The starting design is an 89-residue minibinder that lays a four-stranded sheet against helices and nearby loops of a bacterial PBS lyase.

Target sequence: MGLILFPAYRESEKPRCPFCGQPFGRPPEIKPKYEGDFYKWVCPCGAVGAYDTTGHNLGDALMEAIAFAYDDDWEKALAMEADKDYEIKYLDSYHAGDHRVLGGKTYKSGLGAFVFVKLKNLKFLH

Starting binder: EIKIRFKKKVIIISGEVKDESKALRIIDYLKRKFKNLPFKVKMVRLRDGRIHFFLFFRNVRYLRKKFKKFRFVLRGSGNESILIWKIRR

The binder's K3, R5 and K7 form salt bridges with an acidic patch of the target, made of D37, D60 and E64. Beside them, V10, I12, K42, V44, F54 and F56 cover the target's largely hydrophobic L62, M63, W74 and L78. All structures and binding effects here are computed predictions that only experiments could confirm. Each variant is compared with the template, the best design up to that point. Edited positions are always the binder's.

The first variant is L46H/H52L. L46, on strand 3, grazes the target's G59 and Y90, and H52, on strand 4, rests on G59. The pair is predicted to be harmful. The model finds no reliable placement for the binder, so neither edit can be blamed individually.

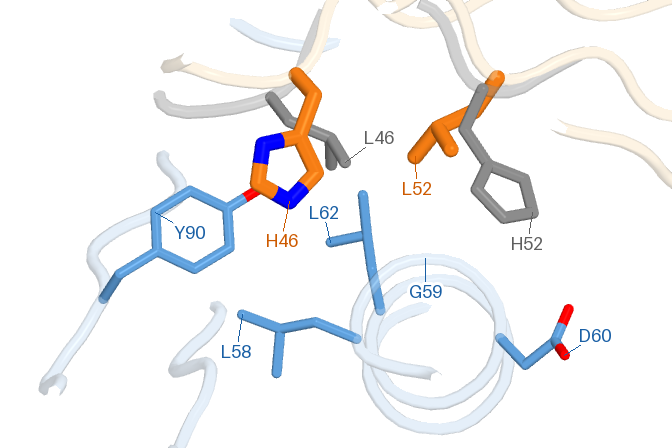
H52L and L46H near the target's L58, G59, D60, L62 and Y90, with old side chains gray, new ones orange and target residues blue. Throughout, dashed lines are the polar contacts of just the one model drawn; the discussion ignores those that don't recur across predictions.

K7N/R47G/F54Q changes two loops and strand 4. K7 pairs with the target's D37 and E64 and leans on W74, R47 meets Y90 and D92, and F54 covers G59 and M63. By the model, this variant is less likely to bind. Its placement is uncertain, plausibly because it gives up salt bridges and a hydrophobic ring together.

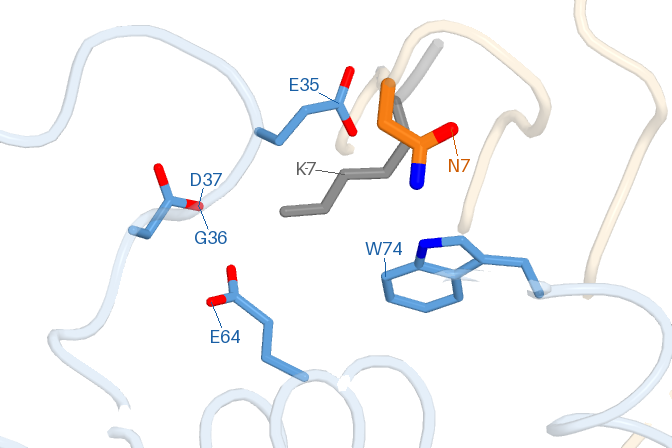
K7N, laid onto the template's pose, near the target's E35, G36, D37, E64 and W74.

R5K alters a strand 1 arginine that bridges the target's D37, D60 and E64. The predicted effect is harmless. Lysine keeps only the D37 bridge, and a few contacts elsewhere disappear, so the full arginine network seems dispensable. R5 stays in the template.

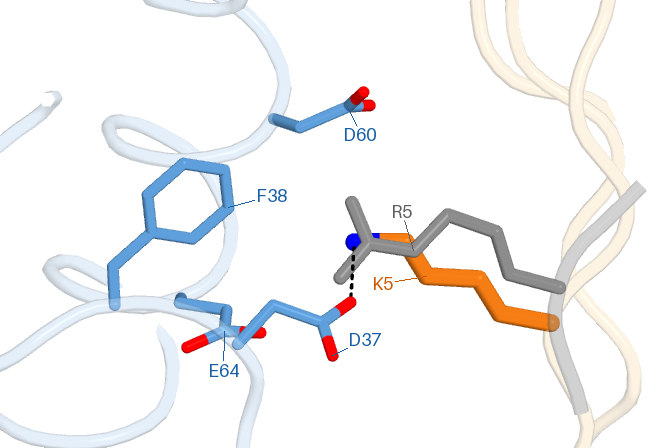
R5K beside the target's D37, F38, D60 and E64.

In K8H/H52R/F56N, the original K8 brushes the target's E35, H52 sits on G59, and F56 lies against M63, W74 and L78. Binding becomes less likely, by the model, and no dependable pose emerges. Asparagine is probably a poor match for that hydrophobic patch, though the other edits may contribute.

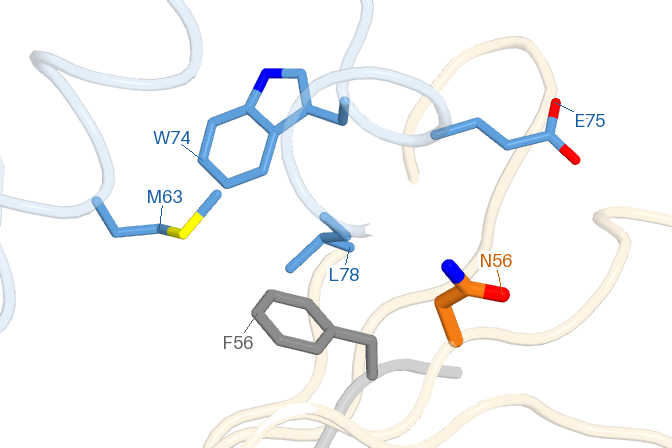
F56N among the target's M63, W74, E75 and L78.

K3Y/K7M/F54M replaces K3, which hydrogen-bonds to the target's N57 and pairs with D60, along with K7 at the acidic patch and F54 over M63. The model predicts harm and cannot place the binder with confidence. Removing two positive charges opposite an acidic surface is one possible cause.

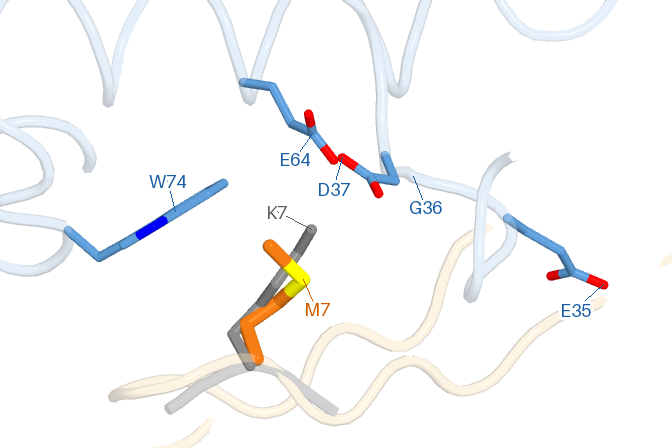
K7M near the target's E35, G36, D37, E64 and W74.

V44M lengthens a strand 3 residue that touches the target's L62. The edit is predicted to be helpful and enters the template. Methionine keeps L62 and also reaches I66, suggesting that its long, flexible chain fills hydrophobic space that valine leaves open.

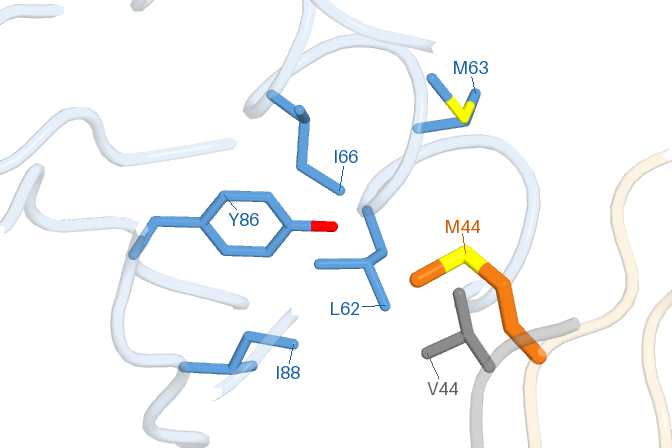
V44M with the target's L62, M63, I66, Y86 and I88.

H52N/F56L edits strand 4, where H52 contacts the target's G59 and now hydrogen-bonds to D60, and F56 covers M63, W74 and L78. This variant is more likely to bind, by the model, and both edits are carried forward. N52 preserves the histidine's contacts, while L56 keeps W74 and L78 and trades M63 for E75. The binder's M44 gains M63 and F54 gains D60, although R5 stops packing against D37. Smaller side chains may let the sheet settle better, but the credit belongs to the pair.

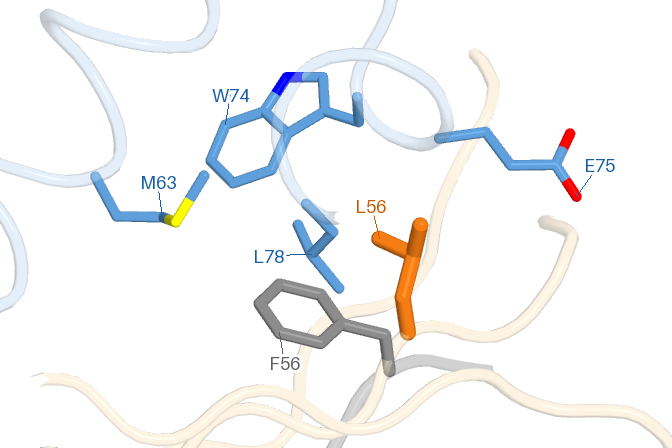
F56L beside the target's M63, W74, E75 and L78.

K31R falls in helix 1, at a lysine with no lasting target contact. Predicted binding is about unchanged, and the edit is not kept. Arginine holds the same charge and likewise stays clear of the interface.

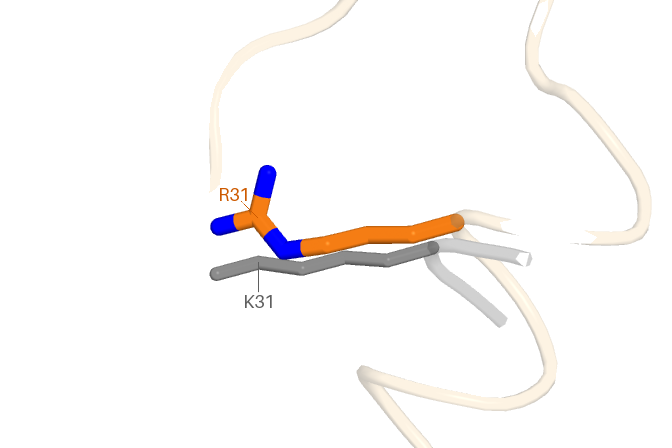
K31R, with no target residue close enough to be drawn.

S14I/K40D changes a strand 2 serine hydrogen-bonded to the target's D60 and a strand 3 lysine paired with E75. The prediction is very harmful, with no trustworthy pose. Either edit could be responsible: isoleucine has no hydroxyl to offer D60, and aspartate would be expected to repel E75.

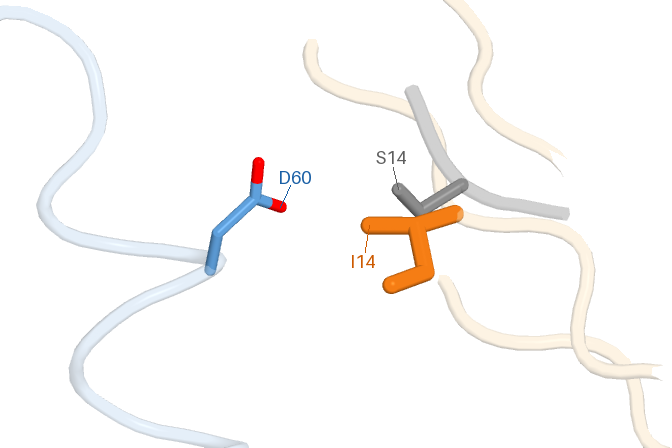
S14I next to the target's D60.

R47I/N52S tests R47, which lies on the target's Y90 and pairs with D92, and N52, which contacts G59 and D60. The model finds the variant about as likely to bind, and the template stands. I47 still meets Y90 without the salt bridge, and S52 only skims G59. Neither lost polar contact appears essential.

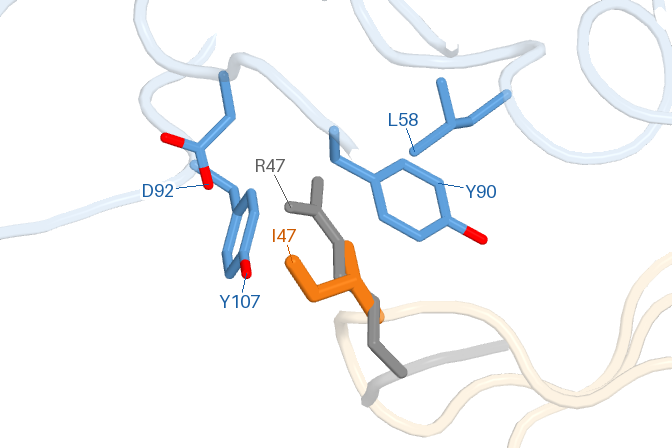
R47I near the target's L58, Y90, D92 and Y107.

F6R/K7N/V41M combines edits at F6 and V41, which graze the target's Y34 and L78 respectively, with one at K7, which now holds E64 and W74. By the model, it is much less likely to bind. N7 loses the salt bridge and scarcely reaches W74, R6 has no lasting contact, and M41 still only grazes L78. Losing the lysine is a plausible cause, though replacing F6 could also disturb the fold.

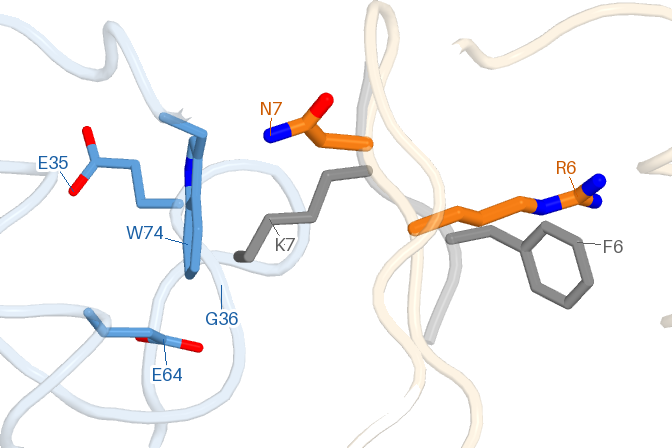
K7N and F6R near the target's E35, G36, E64 and W74.

I4D/I12V alters I4, on strand 1 with no stable target contact, and I12, on strand 2 against the target's W74. These edits are predicted to be harmful. V12 still touches W74, but the binder shifts: K3 loses N57 and D60, and R5 stops packing on D60, while N52 gains a hydrogen bond to its backbone. Position 4 probably faces the binder's core, where a charge could unsettle the strand.

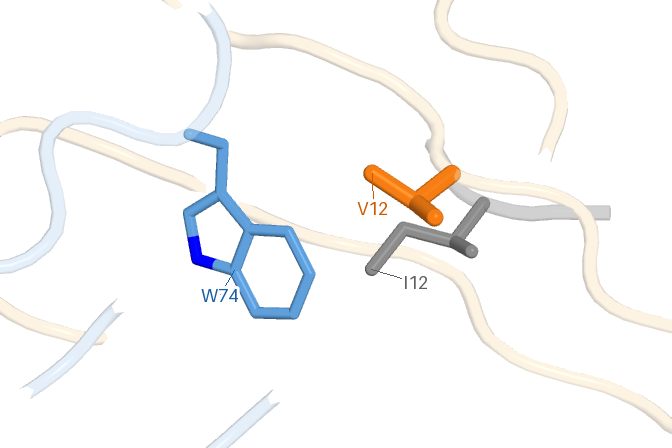
I12V against the target's W74.

K3Q/V41Y replaces the lysine linked to the target's N57 and D60 and the valine at the edge of L78. The model treats this as harmless, and neither edit is adopted. Q3 merely brushes D60, and Y41 adds no firm contact. The bonds made by K3 therefore look optional.

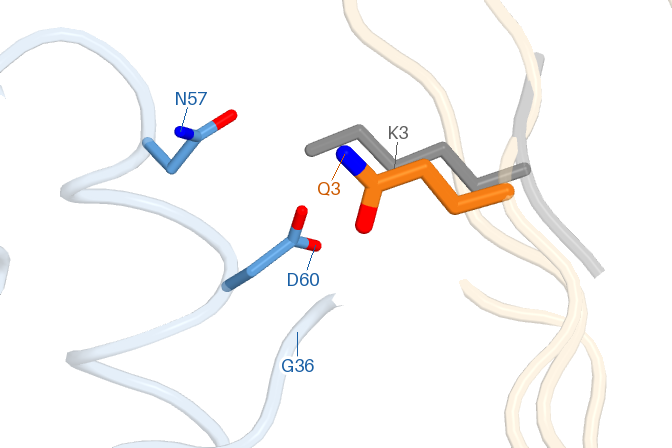
K3Q near the target's G36, N57 and D60.

In F6L/K42Q/F54S, the original F6 skims the target's Y34, and F54 covers D60 and M63. K42 lies along M63 and L78 and hydrogen-bonds to the backbone of L78 and M80. The variant is far less likely to bind, by the model, which settles on no convincing pose. Two central side chains shrink at once, probably weakening both packing and hydrogen bonding.

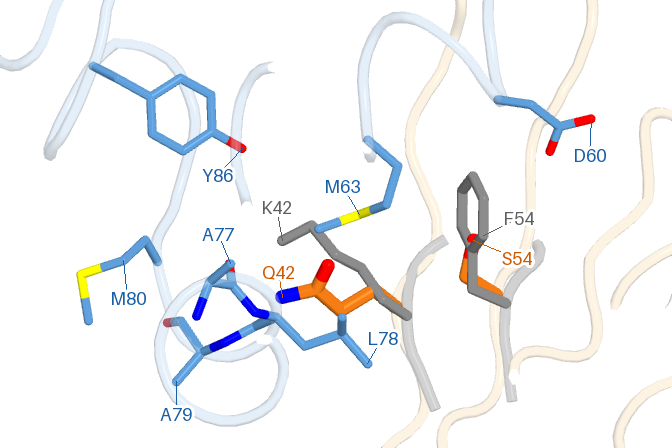
K42Q and F54S, laid onto the template's pose, near the target's D60, M63, L78 and M80.

K42I/F54Q changes the same lysine at the target's L78 and M80 and the same ring over M63, leaving F6 alone. Predicted harm is again large, and the placement is unreliable. Isoleucine's side chain cannot donate hydrogen bonds and glutamine is a polar partner for methionine, so both edits are suspect.

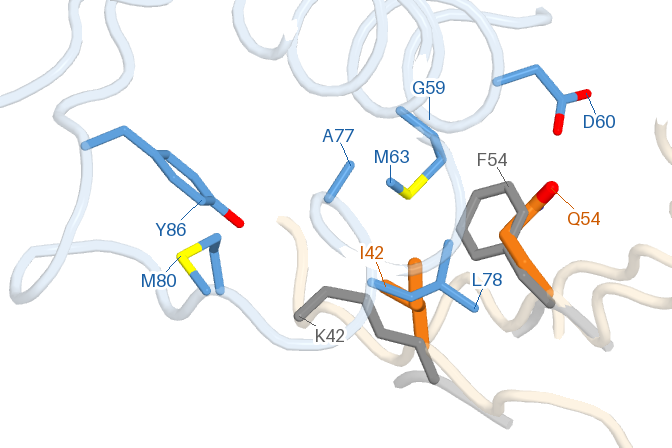
K42I and F54Q, laid onto the template's pose, near the target's M63, A77, L78 and M80.

V10W enlarges a strand 2 residue touching the target's W74. It comes out neutral in the model and is left behind. Tryptophan keeps W74 and adds E75, but the binder's L56 loses E75, so the bulk may simply redistribute contact.

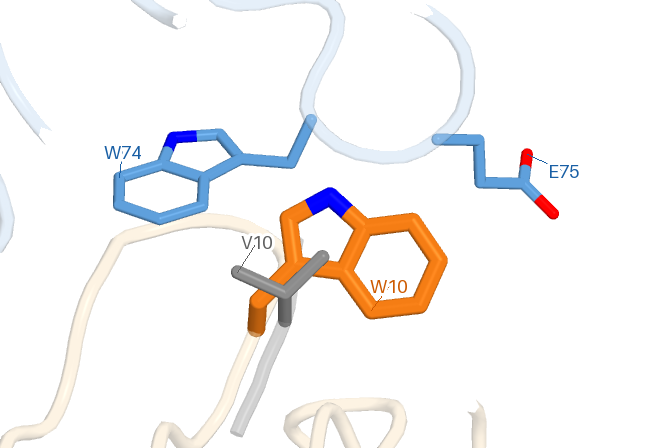
V10W beside the target's W74 and E75.

L46M/F67M/V73K edits L46, which only just reaches the target's G59, and two helix 2 residues with no lasting target contact. The combination is predicted to be helpful and becomes the template. M46 lies against the target's L58, G59 and L62, while M67 and K73 remain off the interface and N52 loses its D60 hydrogen bond. The added hydrophobic packing is the likeliest explanation, but no variant separates it from the helix edits.

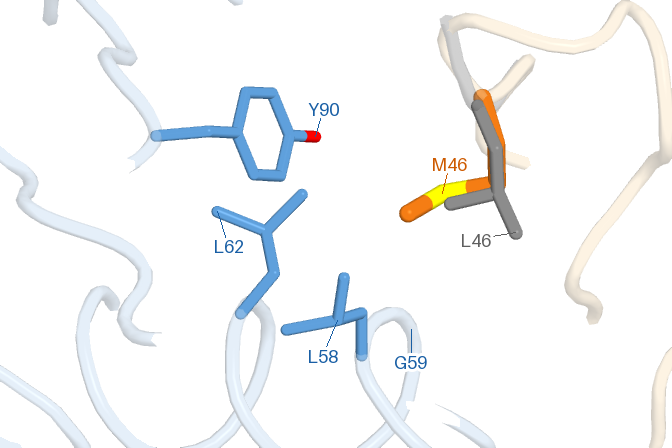
L46M with the target's L58, G59, L62 and Y90.

K42Q/F54L replaces K42, still bonded to the target's backbone at L78 and M80, and F54, still on M63. Binding is much less likely, by the model. Q42 keeps its packing against L78 but loses both hydrogen bonds, and L54 stays on M63. The binder's F39 picks up E75 as K40 moves to L78, while M44 loses M63 and M46 loses L58. The lysine may anchor the strand, although the smaller residue at 54 could also loosen it.

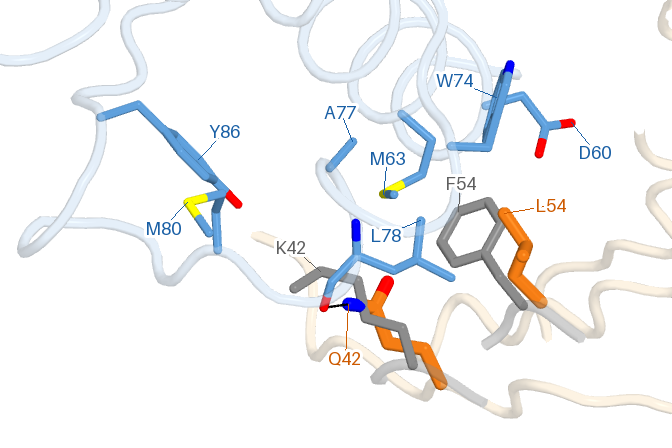
K42Q and F54L near the target's D60, M63, W74, L78 and M80.

The best design carries V44M/L46M/H52N/F56L/F67M/V73K. By the model, it is far more likely to bind than the start, and its interface is predicted with confidence.

Final binder: EIKIRFKKKVIIISGEVKDESKALRIIDYLKRKFKNLPFKVKMMRMRDGRINFFLLFRNVRYLRKKMKKFRFKLRGSGNESILIWKIRR

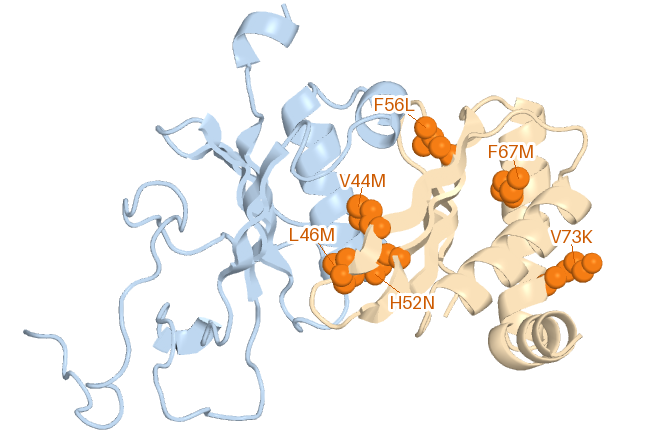
The final complex, with the target pale blue, the binder pale orange and side chains that differ from the start as orange spheres.

For this target, the predictions favor a hydrophobic sheet face edged with positive charge. Methionines at binder positions 44 and 46 cover the target's L58, L62 and M63, with the clearest evidence at 44. F54 sits on M63, and V10, I12 and L56 gather around W74. Position 52, facing G59, accepts a small polar residue.

The predictions also favor keeping K42 at the target's L78 and M80 backbone, K7 at D37 and E64, S14 at D60 and K40 near E75. Every variant changing one of these or F54 fares worse, though always with other edits present. Positions 3, 5, 10 and 47 are more forgiving. The changes to avoid, on this computed evidence, are replacing K42 and F54 together, putting polar residues at 54 or 56, placing an acid opposite the target's E75, and adding charge at the probably inward-facing positions 4 and 6.